Target, the bacterial sulfur carrier protein ThiS: MEVTVKLFASLGKYLPPGAKRNETVMEIADDVSVDQLITQLNLPRELTHLVLINGIYIEPEKREKTTFSPGDEFAVFPPIAGG

Starting nanobody: QVQLQESGGGLVQAGGSLTLSCAVSGLTPGILLLGWFRQAPGKEREFVAAILRFGPDTYYTDSVKGRFTISRDNAKNTVFLQMNSLKPEDTAVYYCAALPWRDFDDLGEPEGYSYWGQGTQVTVSS

The two are predicted to dock like this:
């Protein structure tokens, strides 16, 4: 299935080369969870401060069991310094 | 639809305190930040503070750090701005605003916020 991946701020460096505006469309297997996709993207867990699917917040304890639907928008936001 | 309504503005002496409230209704899943801007006469609207909808994270412009505290009460759907040690240069119309998650990188810019209240006047006398 295809999922749009958006990595905000400094996380943009974890997207494949050629990504625009910190986003890309990715093909993933149907049973991939949020936690598994974070691993596939090589995102350090300490930088996965907020995770949204279609603007809906996914709590850290739910990430292992939350999966995707075709066309979902997956967004990850890092901690912001100065907080 | 998203609606924001400020209250708590007024006249206060320098060194005094005020608490602003923003009653929030109709929040959609895509709203990530709630914040305060202010506009003094003849000036552009400027960022004051913002708070994440889904966590404790707060953001402040430098001139208010240590004096202002943003907070929220989710049970009441209300965002607060506690303003202490007020100065005459804090005199402005204060606006509550909401930022969609797609515009997170613009959290300090008025253009990033899609929803606005009507404003409440704060006047600090010397």
């Amino acid at each position: 299935m295809e999922v749009t991946v958006k990595l905000f701020a400094s996380l943009g460096k974890y997207l494949p080369p050629g990504a625009k505006r910190n986003e890309t469309v990715m093909e993933i297997a149907d049973d991939v969870s949020v936690d598994q996709l974070i691993t596939q993207l090589n995102l350090p867990r300490e930088l996965t401060h907020l995770v949204l699917i279609n603007g809906i917040y996914i709590e850290p304890e739910k990430r292992e069991k939350t999966t995707f639907s075709p066309g979902d928008e997956f967004a990850v936001f890092p901690p912001i310094a100065g907080g | 639809q998203v609606q924001l309504q400020e209250s708590g503005g007024g006249l206060v002496q320098a060194g005094g305190s005020l608490t602003l409230s923003c009653a929030v209704s109709g929040l959609t899943p895509g709203i990530l930040l709630l914040g305060w801007f202010r506009q003094a006469p003849g000036k552009e609207r400027e960022f004051v503070a913002a708070i994440l909808r889904f966590g404790p994270d707060t953001y402040y412009t430098d001139s208010v750090k240590g004096r202002f505290t943003i907070s929220r009460d989710n049970a009441k759907n209300t965002v607060f701005l506690q303003m202490n040690s007020l100065k005459p240069e804090d005199t402005a119309v204060y606006y509550c605003a909401a930022l969609p998650w797609r515009d997170f990188d613009d959290l300090g810019e008025p253009e990033g916020y899609s929803y606005w209240g009507q404003g409440t006047q704060v006047t600090v006398s010397s």

The site is a largely hydrophobic set of ThiS strands and their neighboring loops. From the nanobody's CDR3, W101 lies against target K6, F8, L52, G55, E73, A75 and F77, F104 meets target F8, F77 and I80, and R102 forms a salt bridge with target E73. L32 in CDR1 also touches target F77. In CDR2, L52, F54 and Y59 rest on target L50, Y57 and I80 respectively, and D57 hydrogen-bonds to target H49.

All structures and outcomes here come from computational prediction, with nothing measured in a lab. Residues belong to the nanobody unless marked as target or ThiS, and numbering is sequential along each chain. Each variant is built on and compared with the template, the best design so far.

D106→G with S114→K leaves predicted binding about the same. Neither CDR3 position holds a steady contact with ThiS before or after, and the starting design remains the template.

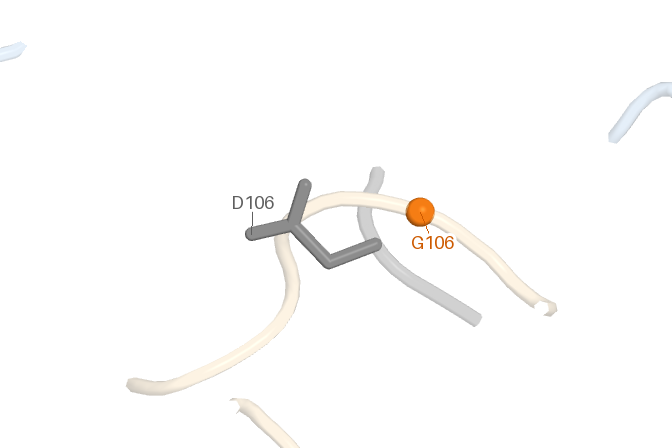
D106→G, with the old side chain gray and the new residue orange; target residues, blue in other close-ups, are too distant to be drawn. Throughout, dashed lines are the polar contacts of just the one model drawn; the description keeps to bonds found in a majority of the models.

L52→N, F54→H, P56→G and L107→R together are predicted to weaken binding. N52 and H54 still meet target L50 and Y57, but offer these greasy partners more polar surfaces. Position 56 makes no steady contact, and R107 only grazes target A9. No single mutation can be blamed, and none is kept.

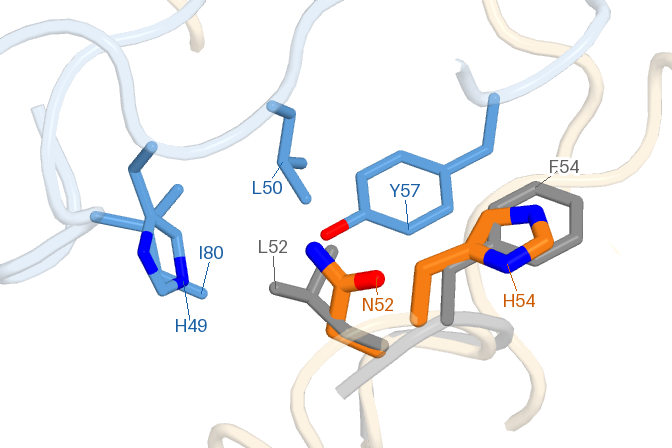
F54→H and L52→N beside target H49, L50, Y57 and I80.

The combination of P29→G, L32→M, L52→M and Y59→A is strongly disfavored by the calculation. The nanobody can no longer be placed reliably, so its new contacts are unknown. Altering the side chains on target F77, L50 and I80 all at once may disturb too much packing.

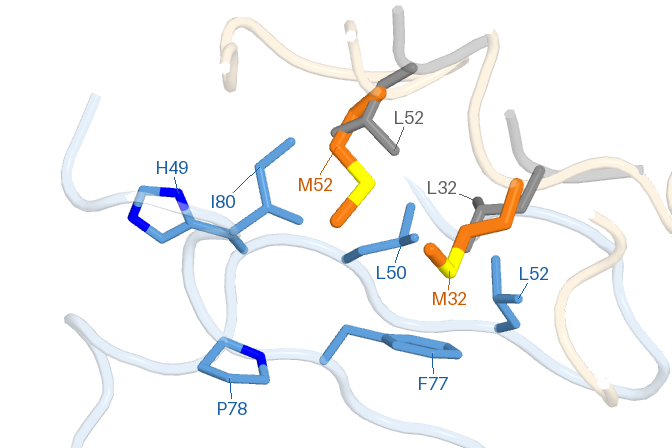
L52→M and L32→M near target L50, F77 and I80.

With I31→L and G55→L, the modelled interaction gets stronger. Position 31 stays out of the interface, while L55 in CDR2 reaches target H49 and L50, where glycine made no lasting contact. L32 also gains target L50. Better burial of that leucine is a plausible reason, and both mutations enter the template.

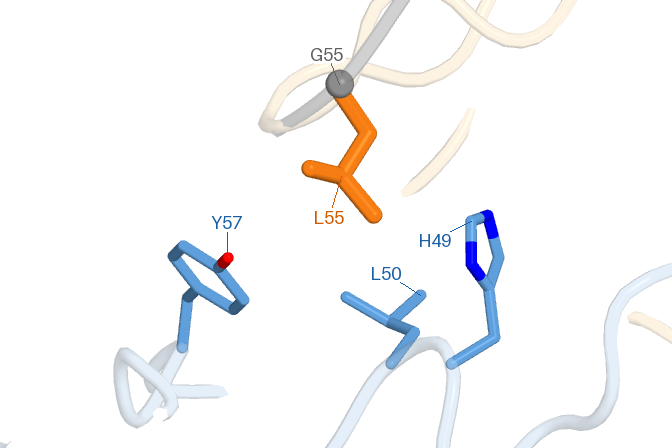
G55→L with target H49, L50 and Y57.

A variant carrying P29→S and L32→R is predicted to bind far worse and has no dependable pose. In the template, P29 only brushes target G55 and I56, whereas L32 sits on target L50 and F77. A charge probably suits that nonpolar patch poorly, though the proline may also matter for CDR1's shape.

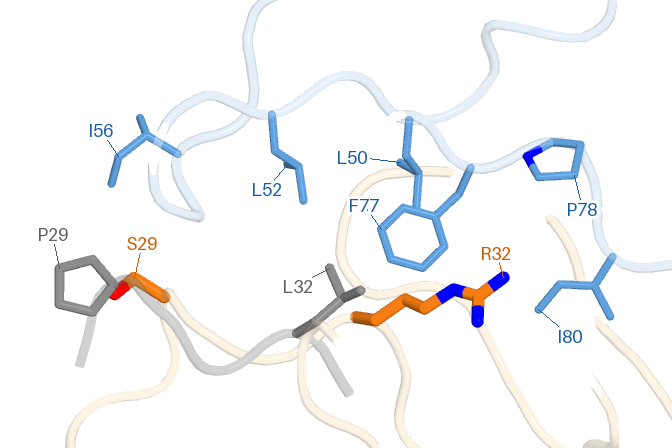
L32→R and P29→S near target L50, I56 and F77.

L52→Y plus R102→K is expected to reduce affinity sharply. Y52 still contacts target L50, K102 keeps the salt bridge to target E73 and adds a backbone hydrogen bond with target K6, and L55 gains target Y57. These contacts do not explain the loss.

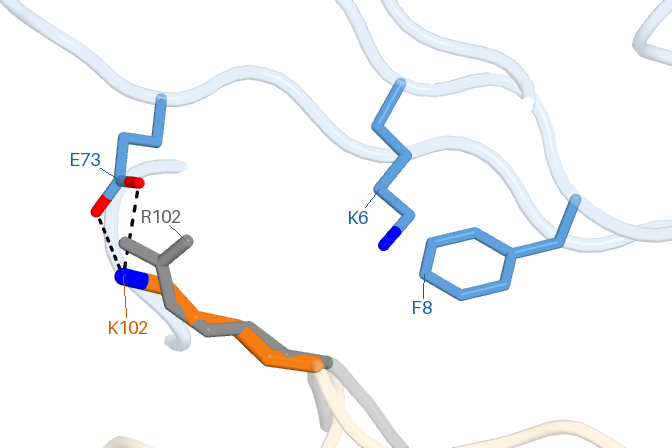
R102→K with target K6, F8 and E73.

Under P29→Y and W101→S, the modelled interaction gets much weaker, and no reliable pose emerges. Serine cannot cover the surface that the indole spans, including target F8, L52, A75 and F77. That is the likelier cause, although the change at peripheral P29 may contribute.

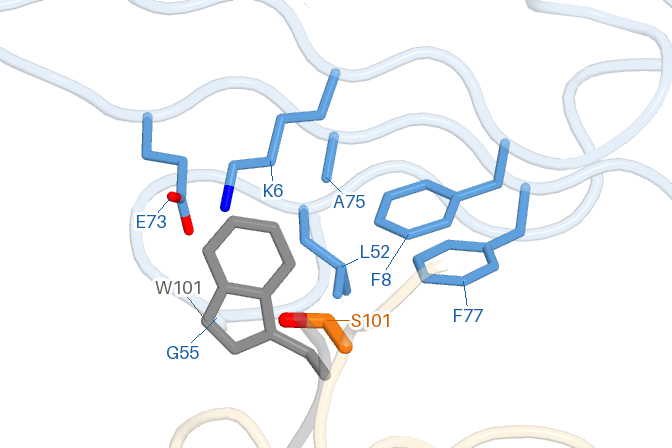
W101→S amid target F8, L52, E73, A75 and F77.

The calculation disfavors D57→T with Y59→F. T57 retains a hydrogen bond to target H49 but loses the aspartate's packing against it. F59 still meets target I80, now without a hydroxyl. A looser fit at this end of CDR2 may be responsible, and the template is unchanged.

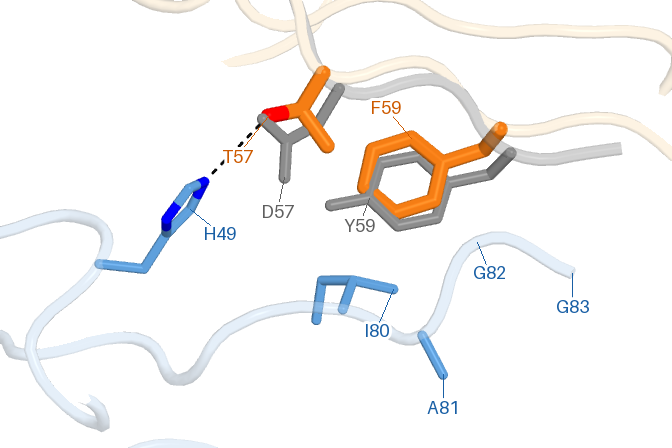
D57→T and Y59→F beside target H49 and I80 through G83.

F54→I and R102→S are predicted to weaken binding. I54 stays against target Y57, though without an aromatic ring. S102 gives up the salt bridge to target E73 and merely skims target K6 and F8. The missing charge pair is the clearest suspect.

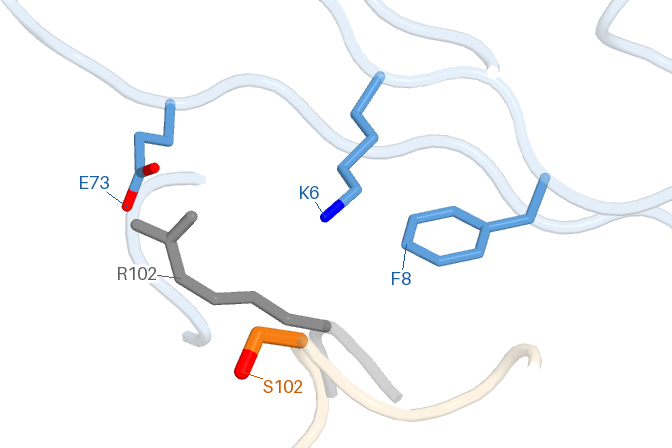
R102→S with target K6, F8 and E73.

P29→N, F54→Y, L107→P and G108→Y are together expected to enhance affinity. Y54 keeps target Y57, adds target L52 and hydrogen-bonds to the backbone of target G55. In CDR3, P107 and Y108 bring previously unengaged positions onto target I80, and Y108 hydrogen-bonds to the backbone of target A81. Tyrosine seems suited to both places, offering a ring for packing and a hydroxyl for exposed backbone. L55 also gains target Y57 and Y59 gains target G83, while N29 has no steady contact. All four mutations join the template.

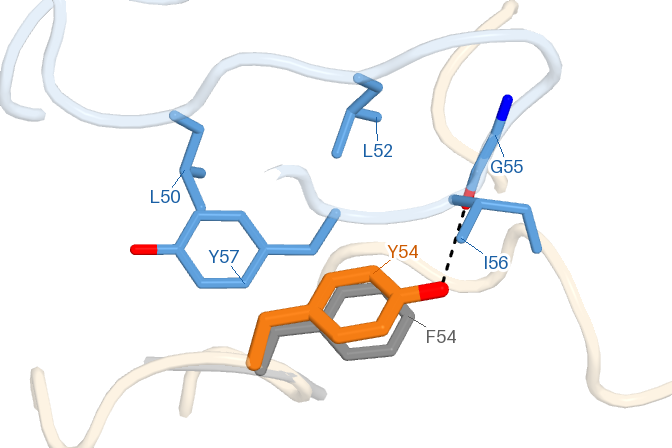
F54→Y with target L50, L52, G55, I56 and Y57.

P107→L with E109→D makes no appreciable difference to predicted binding. Leucine meets target I80 as proline does, and position 109 stays unengaged, though Y108 loses its own contact with target I80. Proline appears dispensable here, but the template stays as it is.

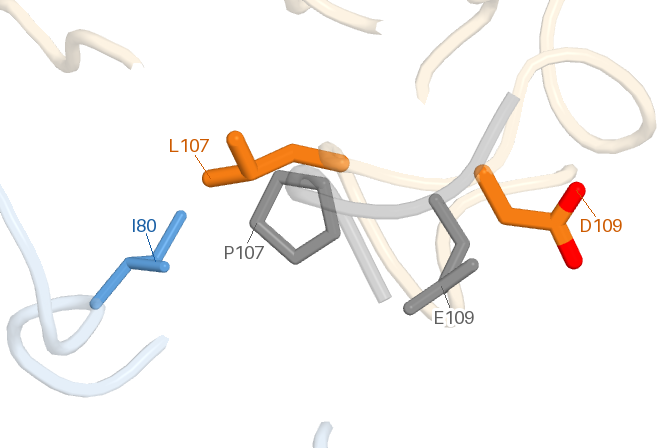
P107→L and E109→D near target I80.

L34→M and L52→N are favored by the calculation, and both are carried forward. Position 34 has no steady target contact either way. N52 only grazes target L50, while Y54 gains packing on target L50 and G55, and Y59 loses target G82. CDR2 may be settling differently around Y54. L52→N also appears in an earlier, disfavored variant, so its own contribution is uncertain.

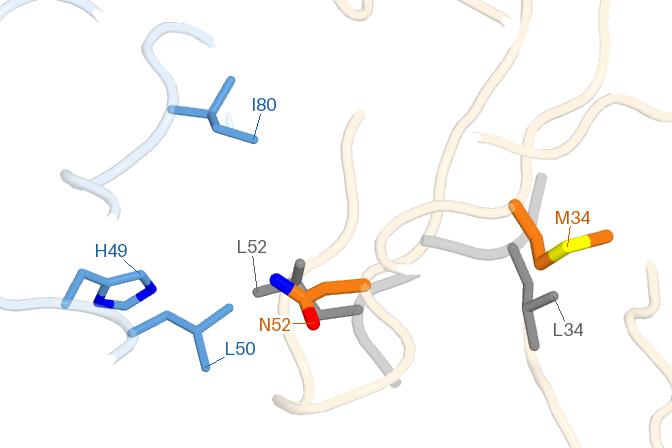
L52→N and L34→M with target H49, L50 and I80.

Pairing L33→V with R102→T is predicted to weaken binding greatly. T102 loses the salt bridge to target E73, and V33 loses a faint touch on target I80. Packing also lapses between Y54 and target G55, W101 and target F8, and Y108 and target I80. The arginine thus seems useful despite lying near the positive charge of target K6.

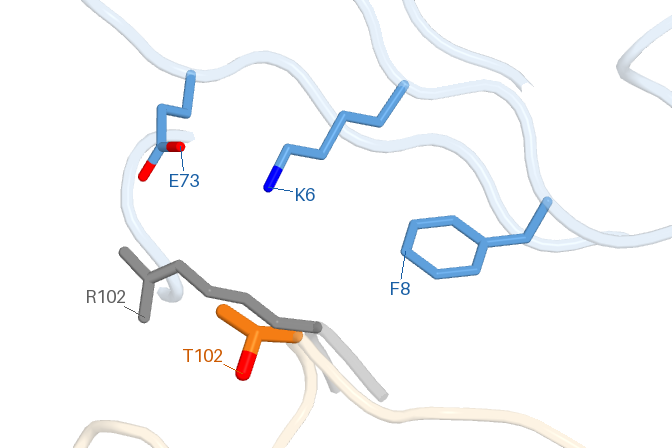
R102→T with target K6, F8 and E73.

With L32→W and L55→N, the nanobody is predicted to bind much worse, and its placement becomes uncertain. Tryptophan may be too bulky for the space L32 fills at target F77. Asparagine is probably a poor substitute for leucine against target H49, L50 and Y57.

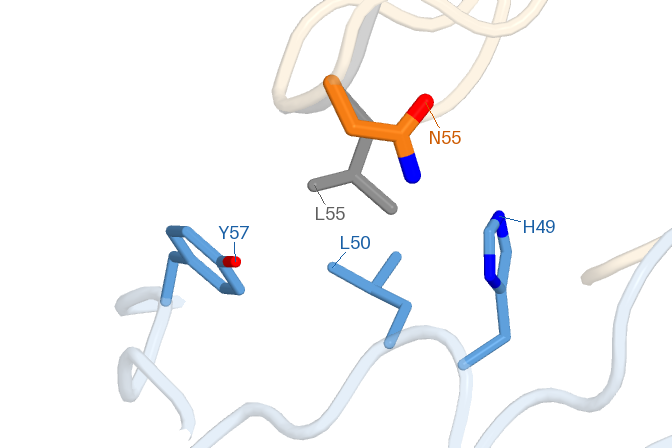
L55→N, overlaid on the template's pose, with target H49, L50 and Y57.

Y54→F, T58→P, F104→Y and Y108→F are heavily disfavored by the calculation. F54 and F108 still lie against ThiS, but without hydroxyls they lose the hydrogen bonds to the backbone of target G55 and A81. Y104 keeps target F8 and F77 but loses target I80, P58 no longer brushes target G83, and D57 loses its packing on target H49. The missing hydrogen bonds plausibly matter, though their share cannot be separated.

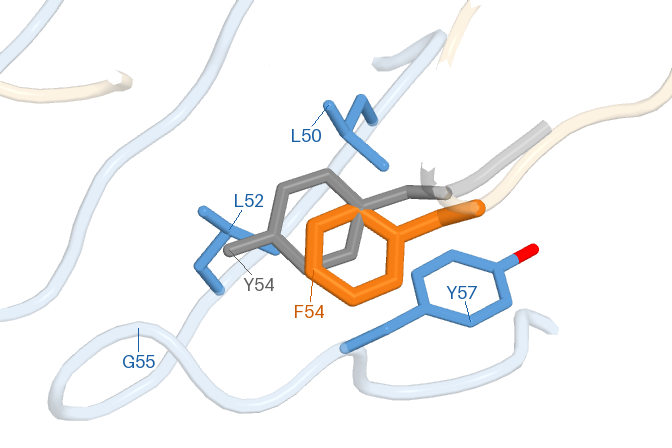
Y54→F with target L50, L52, G55 and Y57.

After W101→M and R102→H, the modelled interaction gets far weaker. Of the tryptophan's broad footprint, methionine retains only target L52 and F77, and H102 makes no salt bridge to target E73. Y54 and Y108 also lose some packing. A flexible hydrophobic chain seems an inadequate stand-in for the indole, at least when the arginine goes too.

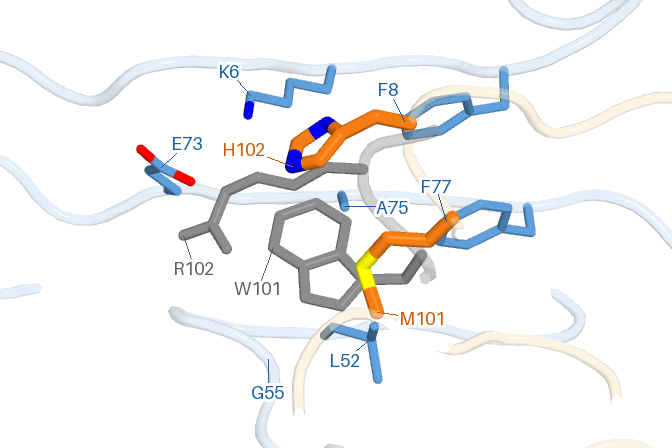
W101→M and R102→H among target K6, F8, L52, E73 and F77.

Y54→K with S114→A is expected to reduce affinity substantially. K54 keeps target L50 and a hydrogen bond to the backbone of target G55, but loses the ring's packing on target L52 and G55. D57 and Y108 lose packing as well. Since position 114 makes no steady contact, the result suggests that a hydrogen bond at 54 is not enough without the ring.

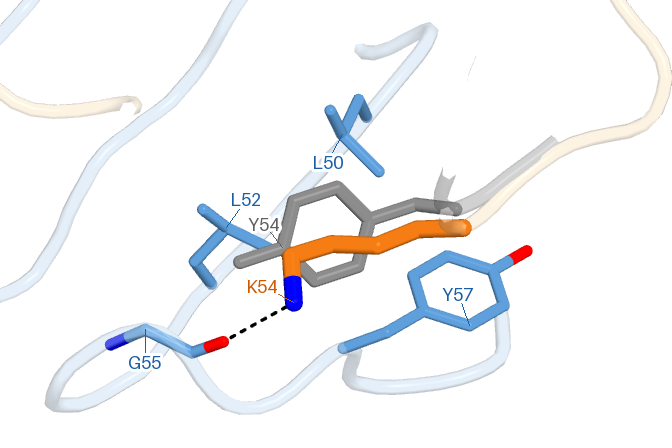
Y54→K with target L50, L52, G55 and Y57.

The best design overall carries P29→N, I31→L, L34→M, L52→N, F54→Y, G55→L, L107→P and G108→Y. It is predicted to bind far better than the starting nanobody, with a confidently modelled interface.

Final nanobody: QVQLQESGGGLVQAGGSLTLSCAVSGLTNGLLLMGWFRQAPGKEREFVAAINRYLPDTYYTDSVKGRFTISRDNAKNTVFLQMNSLKPEDTAVYYCAALPWRDFDDPYEPEGYSYWGQGTQVTVSS

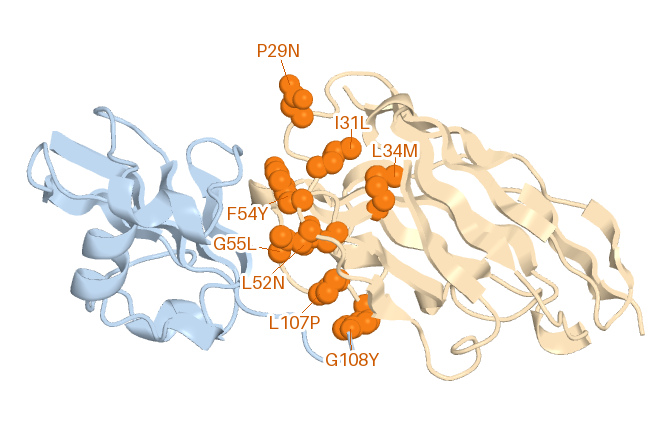
The final complex, with ThiS pale blue, the nanobody pale orange and the side chains that differ from the start as orange spheres.

Against ThiS, the predictions favor broad hydrophobic coverage of the strands: tryptophan at 101 and phenylalanine at 104 over target F8 and F77, leucine at 32 on target F77, and leucine at 55 by target H49, L50 and Y57. They favor tyrosines at 54 and 108, which both pack and hydrogen-bond to the target backbone. Around these, the preferred designs keep arginine at 102 for target E73, aspartate at 57 for target H49 and tyrosine at 59 on target I80, with either proline or leucine at 107.

The changes to avoid are inferred from combined mutations. They are a smaller side chain at 101, any tested replacement of R102 (even lysine), charge or bulk at 32, tyrosine at 52, asparagine at 55, and loss of the ring at 54 or of the hydroxyls at 54 and 108.